# Designing a nanobody against a YkgJ family protein

The target is a YkgJ family cysteine cluster protein from Burkholderiaceae.

Target sequence: MENAVGAIPVSIELRANASLESGKRNFAVLLQRSPWLKTLEKEALALTKENASPRSKYRKLVRLVDRVSDAISPSAACAKGCSHCCHRSVGVSAHEAELISEFTGKPIRKMERTAVPMTVAEDAPREPCPFLRNNACSIYEHRPVACRINFNISDDAFFCDPSTAPEGSRPPQMRLDALLMAYAMVFLKQPLADIRSFFSPLDSTT

Starting nanobody, numbered sequentially: DVQLVESGGGLVQPGGSLRLSCAASESIIRKYAIAWYRQGPGEQRELVAVISTSGFALYADSVKGRFTISRDNAKNMVYLLMSNLRPEDTAVYYCNRLLREPWGQGTQVTVSS

The predicted pose of the binder on its target:
């Protein structure tokens, strides 16, 4: 206890370095196996320029995101049933909230009408996502884009867990800016907020 | 943890020009798409322009043809050149990694005769 160096023990620093190294290796393998990812920016940005409804563009975006996610999954620490990100901010557009409401029957909160800040925080721990049940996402196949593009590209999930990892630490993440730019342009004029702004907690009876 | 700092705002007459600057760390500039947003009095913050790490730029319709976003990776800077300014461009302008927190203090642009 007394021998810890600064705020982060040496053993944690070594683990973080190993995670960075595995992330670099896994990314290289990913590009070798899926070279089409090198054209992802062109595909995503072309989608934003189509003369089509936001609903139509969203469907195409989700298909592209899922194709990318399928390519990344074998090289990432992330797996179905992992719930660490459900305790962090989850950015949702009003359109996505409508879709989730349609699939779950859960009503959108009244304050959606009053327009909230369009930013999505990814930093501090939060109350569990309203759709987290028994440590698993109850809307997995209907997840918003934010939950489909957030990948720990390393071998080690330790830094995803806000209860055990050093505060402010993050795993090596796959950066998918092309998809994020397309998402932002599709929803340019819609409210974007944390999922908790759109949906009440589960089992709230009081 | 403040990661991006806006500067270059001021008072300008309609039809004038102004260049905003966004200073960020090398790691942020190399890794993230950077966006300029603005928030007018009593309004929601809105996306104005975004530039990818490869230099590809997209603009909101309200500023297309008048604003130019650019990056200078050697100086770790992103710029927003605003031309032919109108009173409705009056706002606090923010730069950030696209759709991420935290936000800086922003820089005020006021377009008034």
């Amino acid at each position: 206890m007394e021998n810890a160096v600064g705020a982060i023990p040496v053993s944690i620093e070594l683990r973080a370095n190993a995670s960075l190294e595995s992330g670099k290796r896994n990314f290289a393998v990913l590009l070798q196996r899926s070279p089409w990812l090198k054209t992802l920016e062109k595909e995503a940005l072309a989608l934003t320029k189509e003369n089509a409804s936001p609903r139509s563009k969203y469907r195409k975006l989700v298909r592209l995101v899922d194709r990318v996610s399928d390519a990344i999954s074998p090289s990432a620490a992330c797996a179905k049933g992992c719930s660490h990100c459900c305790h962090r901010s989850v950015g949702v557009s009003a359109h996505e909230a409508e879709l989730i409401s349609e699939f779950t029957g859960k009503p959108i909160r009244k304050m959606e009408r009053t327009a909230v800040p369009m930013t999505v925080a990814e930093d501090a721990p939060r109350e569990p996502c309203p759709f987290l049940r028994n440590n698993a996402c109850s809307i997995y196949e209907h997840r918003p884009v934010a939950c489909r593009i957030n990948f720990n590209i390393s071998d080690d999930a330790f830094f995803c867990d806000p209860s055990t990892a050093p505060e402010g630490s993050r795993p090596p993440q796959m950066r998918l800016d092309a998809l994020l730019m397309a998402y932002a342009m599709v929803f340019l004029k819609q409210p974007l907020a944390d999922i908790r702004s759109f949906f009440s907690p589960l089992d709230s009876t009081t | 943890d403040v990661q991006l700092v806006e500067s270059g705002g001021g008072l300008v007459q309609p039809g004038g020009s102004l260049r905003l600057s966004c200073a960020a760390s090398e790691s942020i500039i190399r890794k993230y798409a950077i966006a300029w947003y603005r928030q007018g009095p009593g309004e929601q913050r809105e996306l104005v322009a975004v530039i990818s790490t490869s230099g590809f730029a997209l603009y909101a319709d309200s500023v297309k043809g008048r604003f130019t976003i650019s990056r200078d990776n050697a100086k770790n800077m992103v710029y927003l050149l605003m031309s032919n300014l109108r009173p409705e461009d009056t706002a606090v302008y923010y730069c950030n990694r696209l759709l991420r927190e935290p936000w800086g203090q922003g820089t005020q642009v006021t377009v008034s005769s």

All structures and binding effects here are computed, not measured.

## L98V+R100T

Problem: In CDR3, Leu98 rests against target Leu180, Met181 and Ala184, and Arg100 forms a salt bridge with target Glu122. Does L98V+R100T weaken predicted binding?

Solution: Yes, greatly. No reliable complex emerges. Shorter side chains may sacrifice both hydrophobic contact and charge pairing, but their effects are not separated.

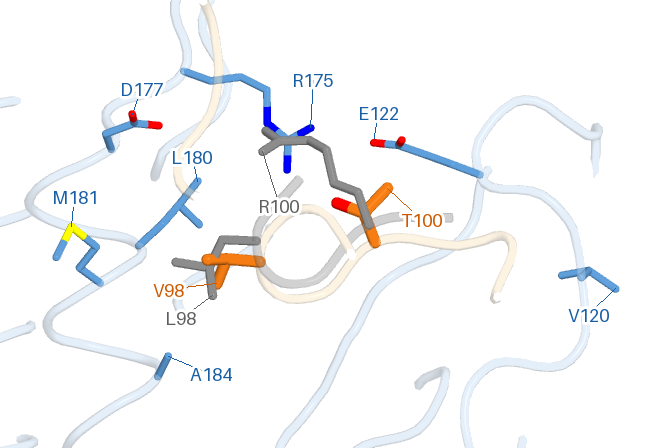
L98V+R100T near target Glu122, Leu180, Met181 and Ala184, with old side chains gray, new ones orange and target residues blue. The close-ups each come from a single predicted structure, whose polar contacts are dashed; the text goes by what most predictions agree on, which may be fewer bonds.

## Y32N+S54V

Problem: Tyr32 in CDR1 grazes target Arg175 and Asp177, while Ser54 in CDR2 hydrogen-bonds to target Glu41. Is Y32N+S54V predicted to bind more strongly than the parent, the best design so far?

Solution: No, more weakly. Asn32 keeps the faint contacts, but valine's side chain cannot hydrogen-bond, and binder Leu99 loses target Ala184. Either edit could be responsible.

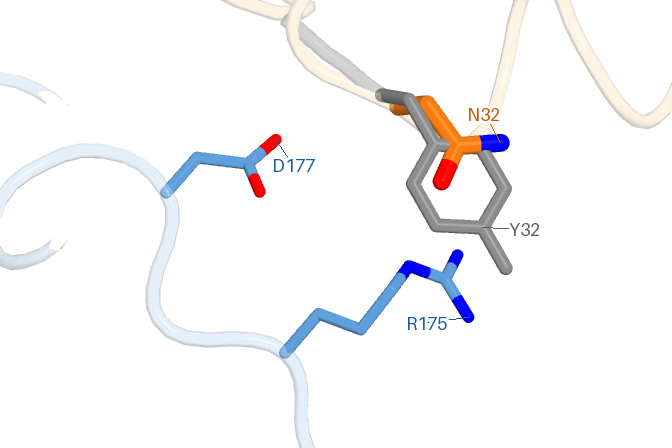
Y32N beside target Arg175 and Asp177.

## Y32H+S52Q

Problem: Ser52 in CDR2 hydrogen-bonds to target Glu41 and touches Met181; Tyr32 skims target Arg175 and Asp177. Does predicted binding get worse or better with Y32H+S52Q?

Solution: Much worse, most likely, with no dependable binding arrangement. Glutamine may crowd a site suited to serine, though His32 could contribute.

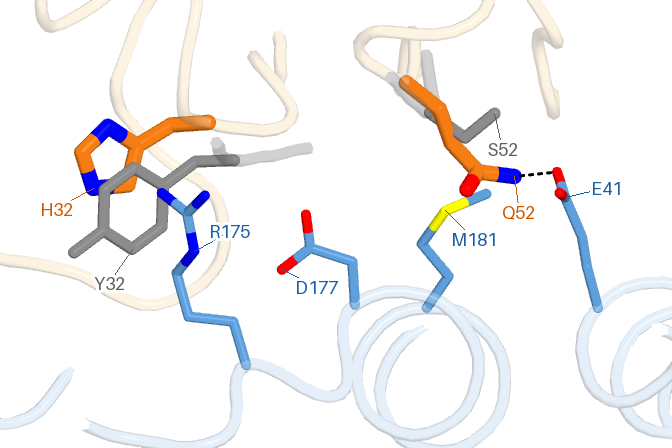
Y32H+S52Q near target Glu41, Arg175, Asp177 and Met181.

## L58F

Problem: Leu58 in CDR2 contacts target Leu45, Met181 and Met185. Determine whether predicted binding rises after L58F.

Solution: No, it falls sharply. Phe58 meets the same residues, while binder Glu101 gains target Val120 and Leu99 loses target Ala184. These contacts hardly explain the drop; a rigid ring may fit poorly between the helices.

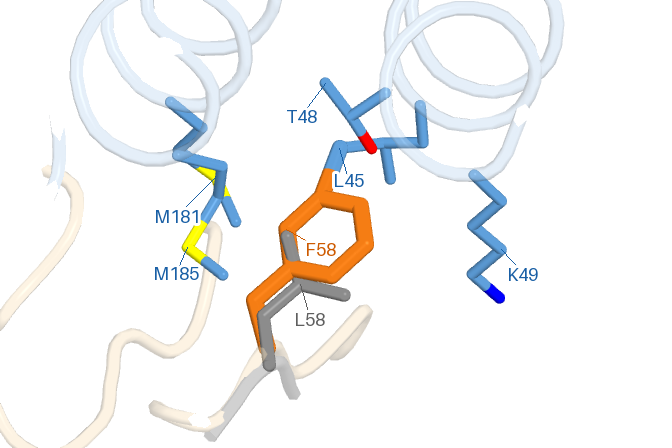
L58F beside target Leu45, Met181 and Met185.

## V50H

Problem: Val50 in CDR2 lies against target Met181. How does V50H affect predicted recognition?

Solution: Recognition suffers badly, and the complex cannot be modelled confidently. A larger, polar ring probably suits this hydrophobic spot poorly.

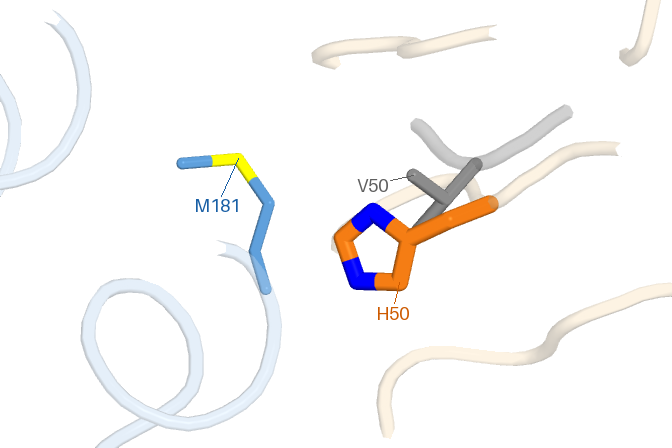
V50H beside target Met181.

## A33P+T53R

Problem: Ala33 in CDR1 brushes target Asp177 and Met181, and Thr53 in CDR2 brushes Asp177. Does A33P+T53R weaken predicted binding?

Solution: No, it strengthens it, and this design becomes the parent. Pro33 settles against both target residues. Arg53 makes a salt bridge and a backbone hydrogen bond with Asp177, despite touching the target's positive Arg175. Binder Glu46 and Arg97 gain salt bridges to target Lys189 and Glu122, respectively. Closer fit and charge pairing may both help.

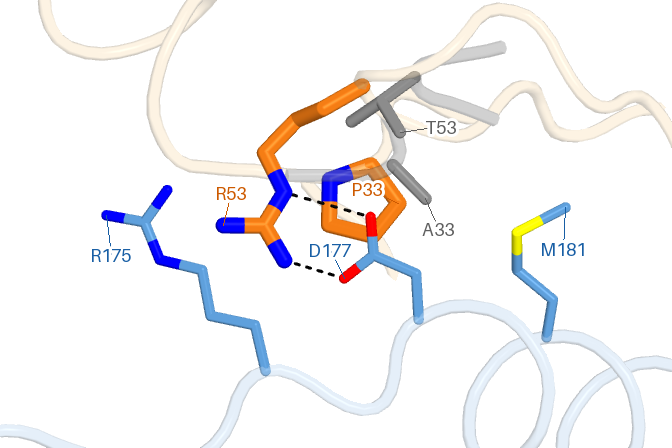
A33P+T53R near target Arg175, Asp177 and Met181.

## R100K

Problem: Arg100 pairs with target Glu122 but sits near the target's like-charged Arg170. Is R100K predicted to bind more strongly than the parent?

Solution: No, about equally, so the parent stays. Lys100 only skims target Thr119 and Val120, suggesting that the salt bridge is dispensable.

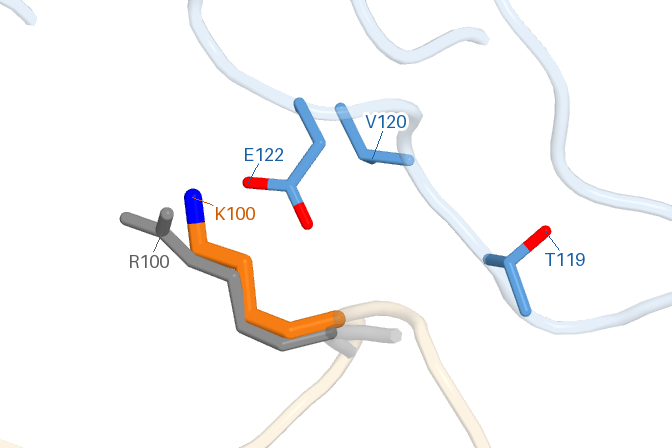
R100K near target Thr119, Val120 and Glu122.

## L58M

Problem: Leu58 sits among target Leu45, Met181 and Met185. Does predicted binding get worse or better with L58M?

Solution: Better, most likely, and the edit carries forward. Met58 keeps those contacts and adds target Ala44 and Ala182, although binder Lys64 approaches the target's like-charged Lys49. Flexible methionine probably fills space that phenylalanine cannot use well.

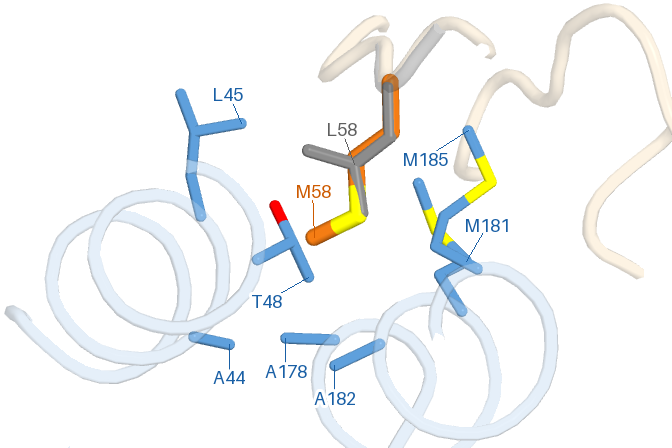
L58M among target Ala44, Leu45, Met181, Ala182 and Met185.

## I51F

Problem: Ile51 in CDR2 has only marginal contact with target Met181. Determine whether predicted binding rises after I51F.

Solution: No, it stays about flat, and the edit is dropped. Phe51 is equally marginal, and binder Leu98 loses target Ala184. The added bulk apparently offers the target nothing.

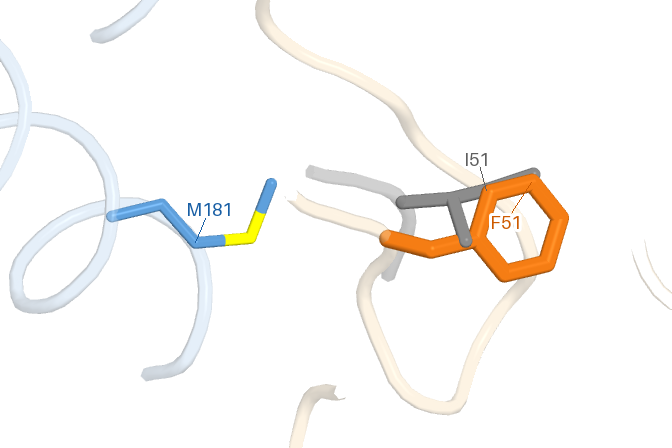
I51F near target Met181.

## K31R+R100K

Problem: In this parent, Lys31 in CDR1 grazes target Arg175, and Arg100 grazes target Val120. How does K31R+R100K affect predicted recognition?

Solution: It looks essentially the same, so neither edit is kept. Lys100 forms a salt bridge with target Glu122, while Arg31 nears the target's positive Arg170. The effects may cancel, or both may be minor.

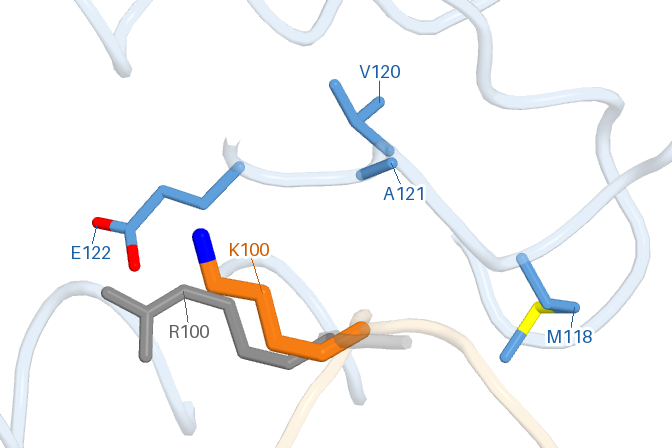
R100K near target Val120 and Glu122.

## Y32F+Y59F

Problem: Tyr32 now lacks a consistent target contact, and Tyr59 in CDR2 brushes target Met185. Does Y32F+Y59F weaken predicted binding?

Solution: No, it is essentially unchanged, and the parent stands. Phe32 skims target Arg175, Phe59 still brushes Met185, and binder Trp103 gains target Pro117. Neither hydroxyl seems important here.

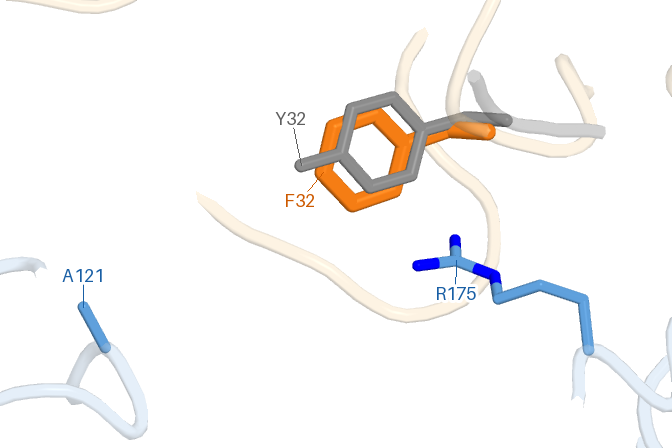
Y32F near target Ala121 and Arg175.

## R100N+E101S

Problem: In CDR3, Arg100 grazes target Val120 and Glu101 leans on target Pro117. Is R100N+E101S predicted to bind more strongly than the parent?

Solution: No, comparably, so it is set aside. Both new residues touch this target loop only lightly, suggesting that the original pair of charges is not essential.

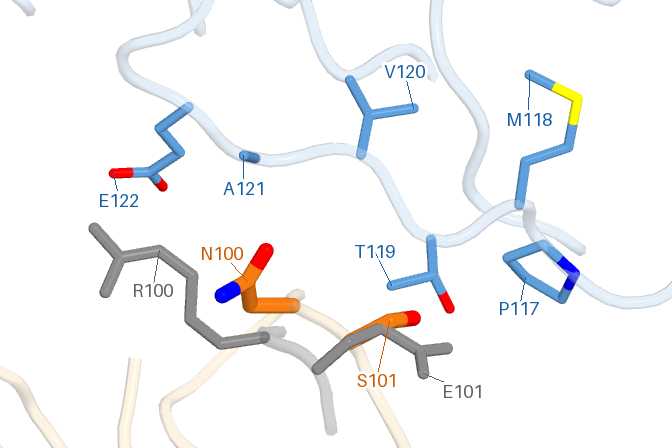
R100N+E101S along the target loop from Pro117 to Glu122.

## S52N+F56Y

Problem: In CDR2, Ser52 now contacts target Asp177 and Met181, while Phe56 covers target Glu41, Leu45 and Met181. Does predicted binding get worse or better with S52N+F56Y?

Solution: Worse, most likely. Asn52 hydrogen-bonds to Glu41 but leaves Asp177, and Tyr56 leaves Met181. Binder Ser54 loses its Glu41 hydrogen bond, and Met58 loses target Ala182. One or both larger side chains may disturb the fit.

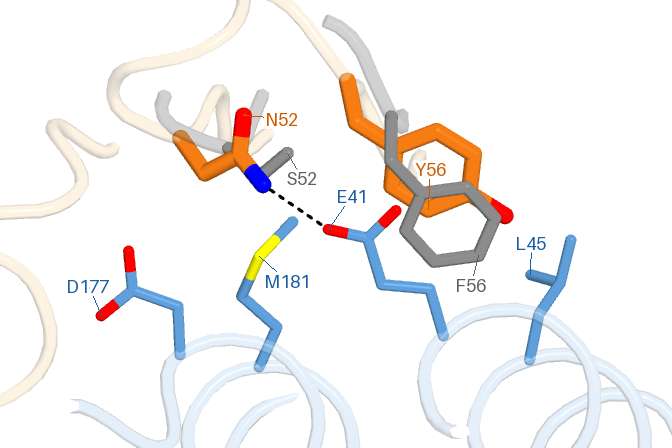
S52N+F56Y near target Glu41, Leu45, Asp177 and Met181.

## R97P+L99Y

Problem: In CDR3, Arg97 pairs with target Glu122, and Leu99 contacts target Leu180, Tyr183, Ala184 and Leu192. Determine whether predicted binding rises after R97P+L99Y.

Solution: Yes, it rises, giving a new parent. Tyr99 lies against target Pro191 and Leu192. Pro97 meets target Val120, as do binder Val2 and Tyr32, and Val50 gains target Met185. These nonpolar contacts seem to outweigh the lost salt bridges at binder positions 46 and 97 and Ser54's lost hydrogen bond.

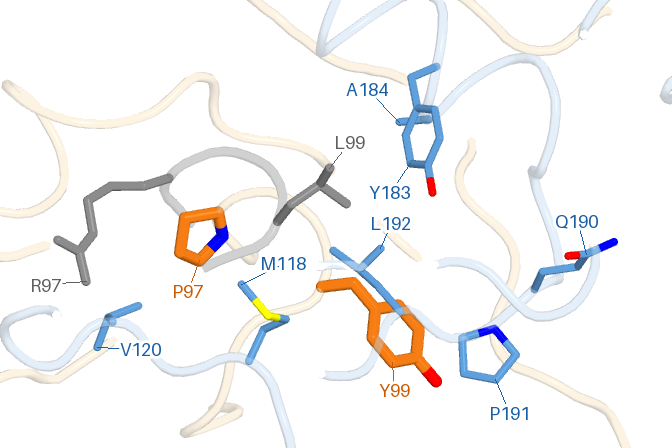
R97P+L99Y near target Val120, Pro191 and Leu192.

## Y99L

Problem: Tyr99 rests on target Pro191 and Leu192. How does Y99L affect predicted recognition?

Solution: Recognition suffers, so tyrosine stays. Leu99 touches target Tyr183, Ala184 and Leu192 but misses Pro191. Binder Glu46 and Ser54 recover their polar bonds, while Val2 loses target Val120 and Val50 loses target Met185. This reversal isolates a benefit from Tyr99 when Pro97 is present, plausibly through its ring's reach to Pro191.

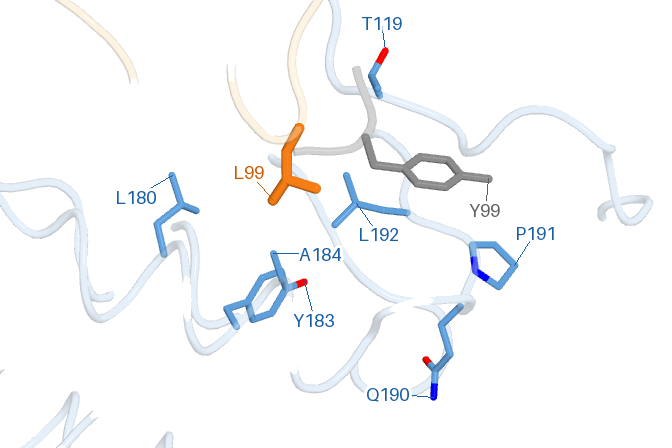
Y99L near target Tyr183, Ala184, Pro191 and Leu192.

## What this target wants

The best design carries A33P+T53R+L58M+R97P+L99Y. It has a confidently modelled interface and is predicted to bind far better than the starting nanobody.

Final sequence: DVQLVESGGGLVQPGGSLRLSCAASESIIRKYPIAWYRQGPGEQRELVAVISRSGFAMYADSVKGRFTISRDNAKNMVYLLMSNLRPEDTAVYYCNPLYREPWGQGTQVTVSS

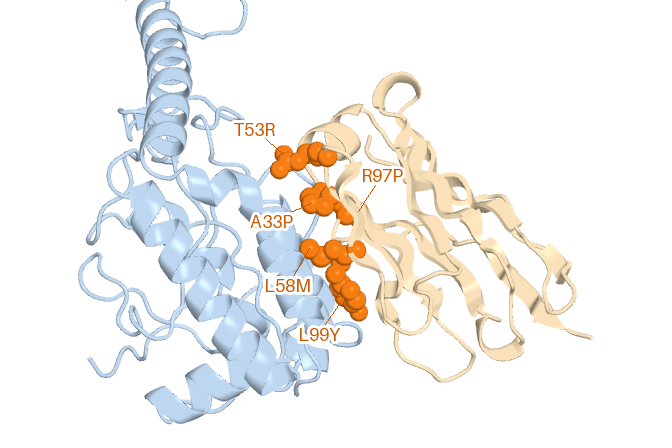
The final complex, with the target pale blue, the binder pale orange and changed side chains as orange spheres.

The predictions favor close nonpolar cover of the target's helical surface around Leu45, Met181 and Met185. On the binder, that means compact Val50, small Ser52, aromatic Phe56 and flexible Met58, with framework Leu47 and Ala60 against target Leu188. Binder Pro33 and Arg53, tested only together, add shape and charge complementarity at target Asp177. In CDR3, the models favor aromatic Tyr99 against target Pro191 and Leu192, with Pro97 beside target Val120.

The predictions disfavor histidine at binder position 50 and phenylalanine at 58. Enlarging Ser52, replacing Ser54 with valine or shortening Leu98 also looks risky, although each was tested only alongside another edit. Binder positions 31, 51, 59, 100 and 101 accept some substitutions with little predicted change, and a salt bridge to target Glu122 appears optional.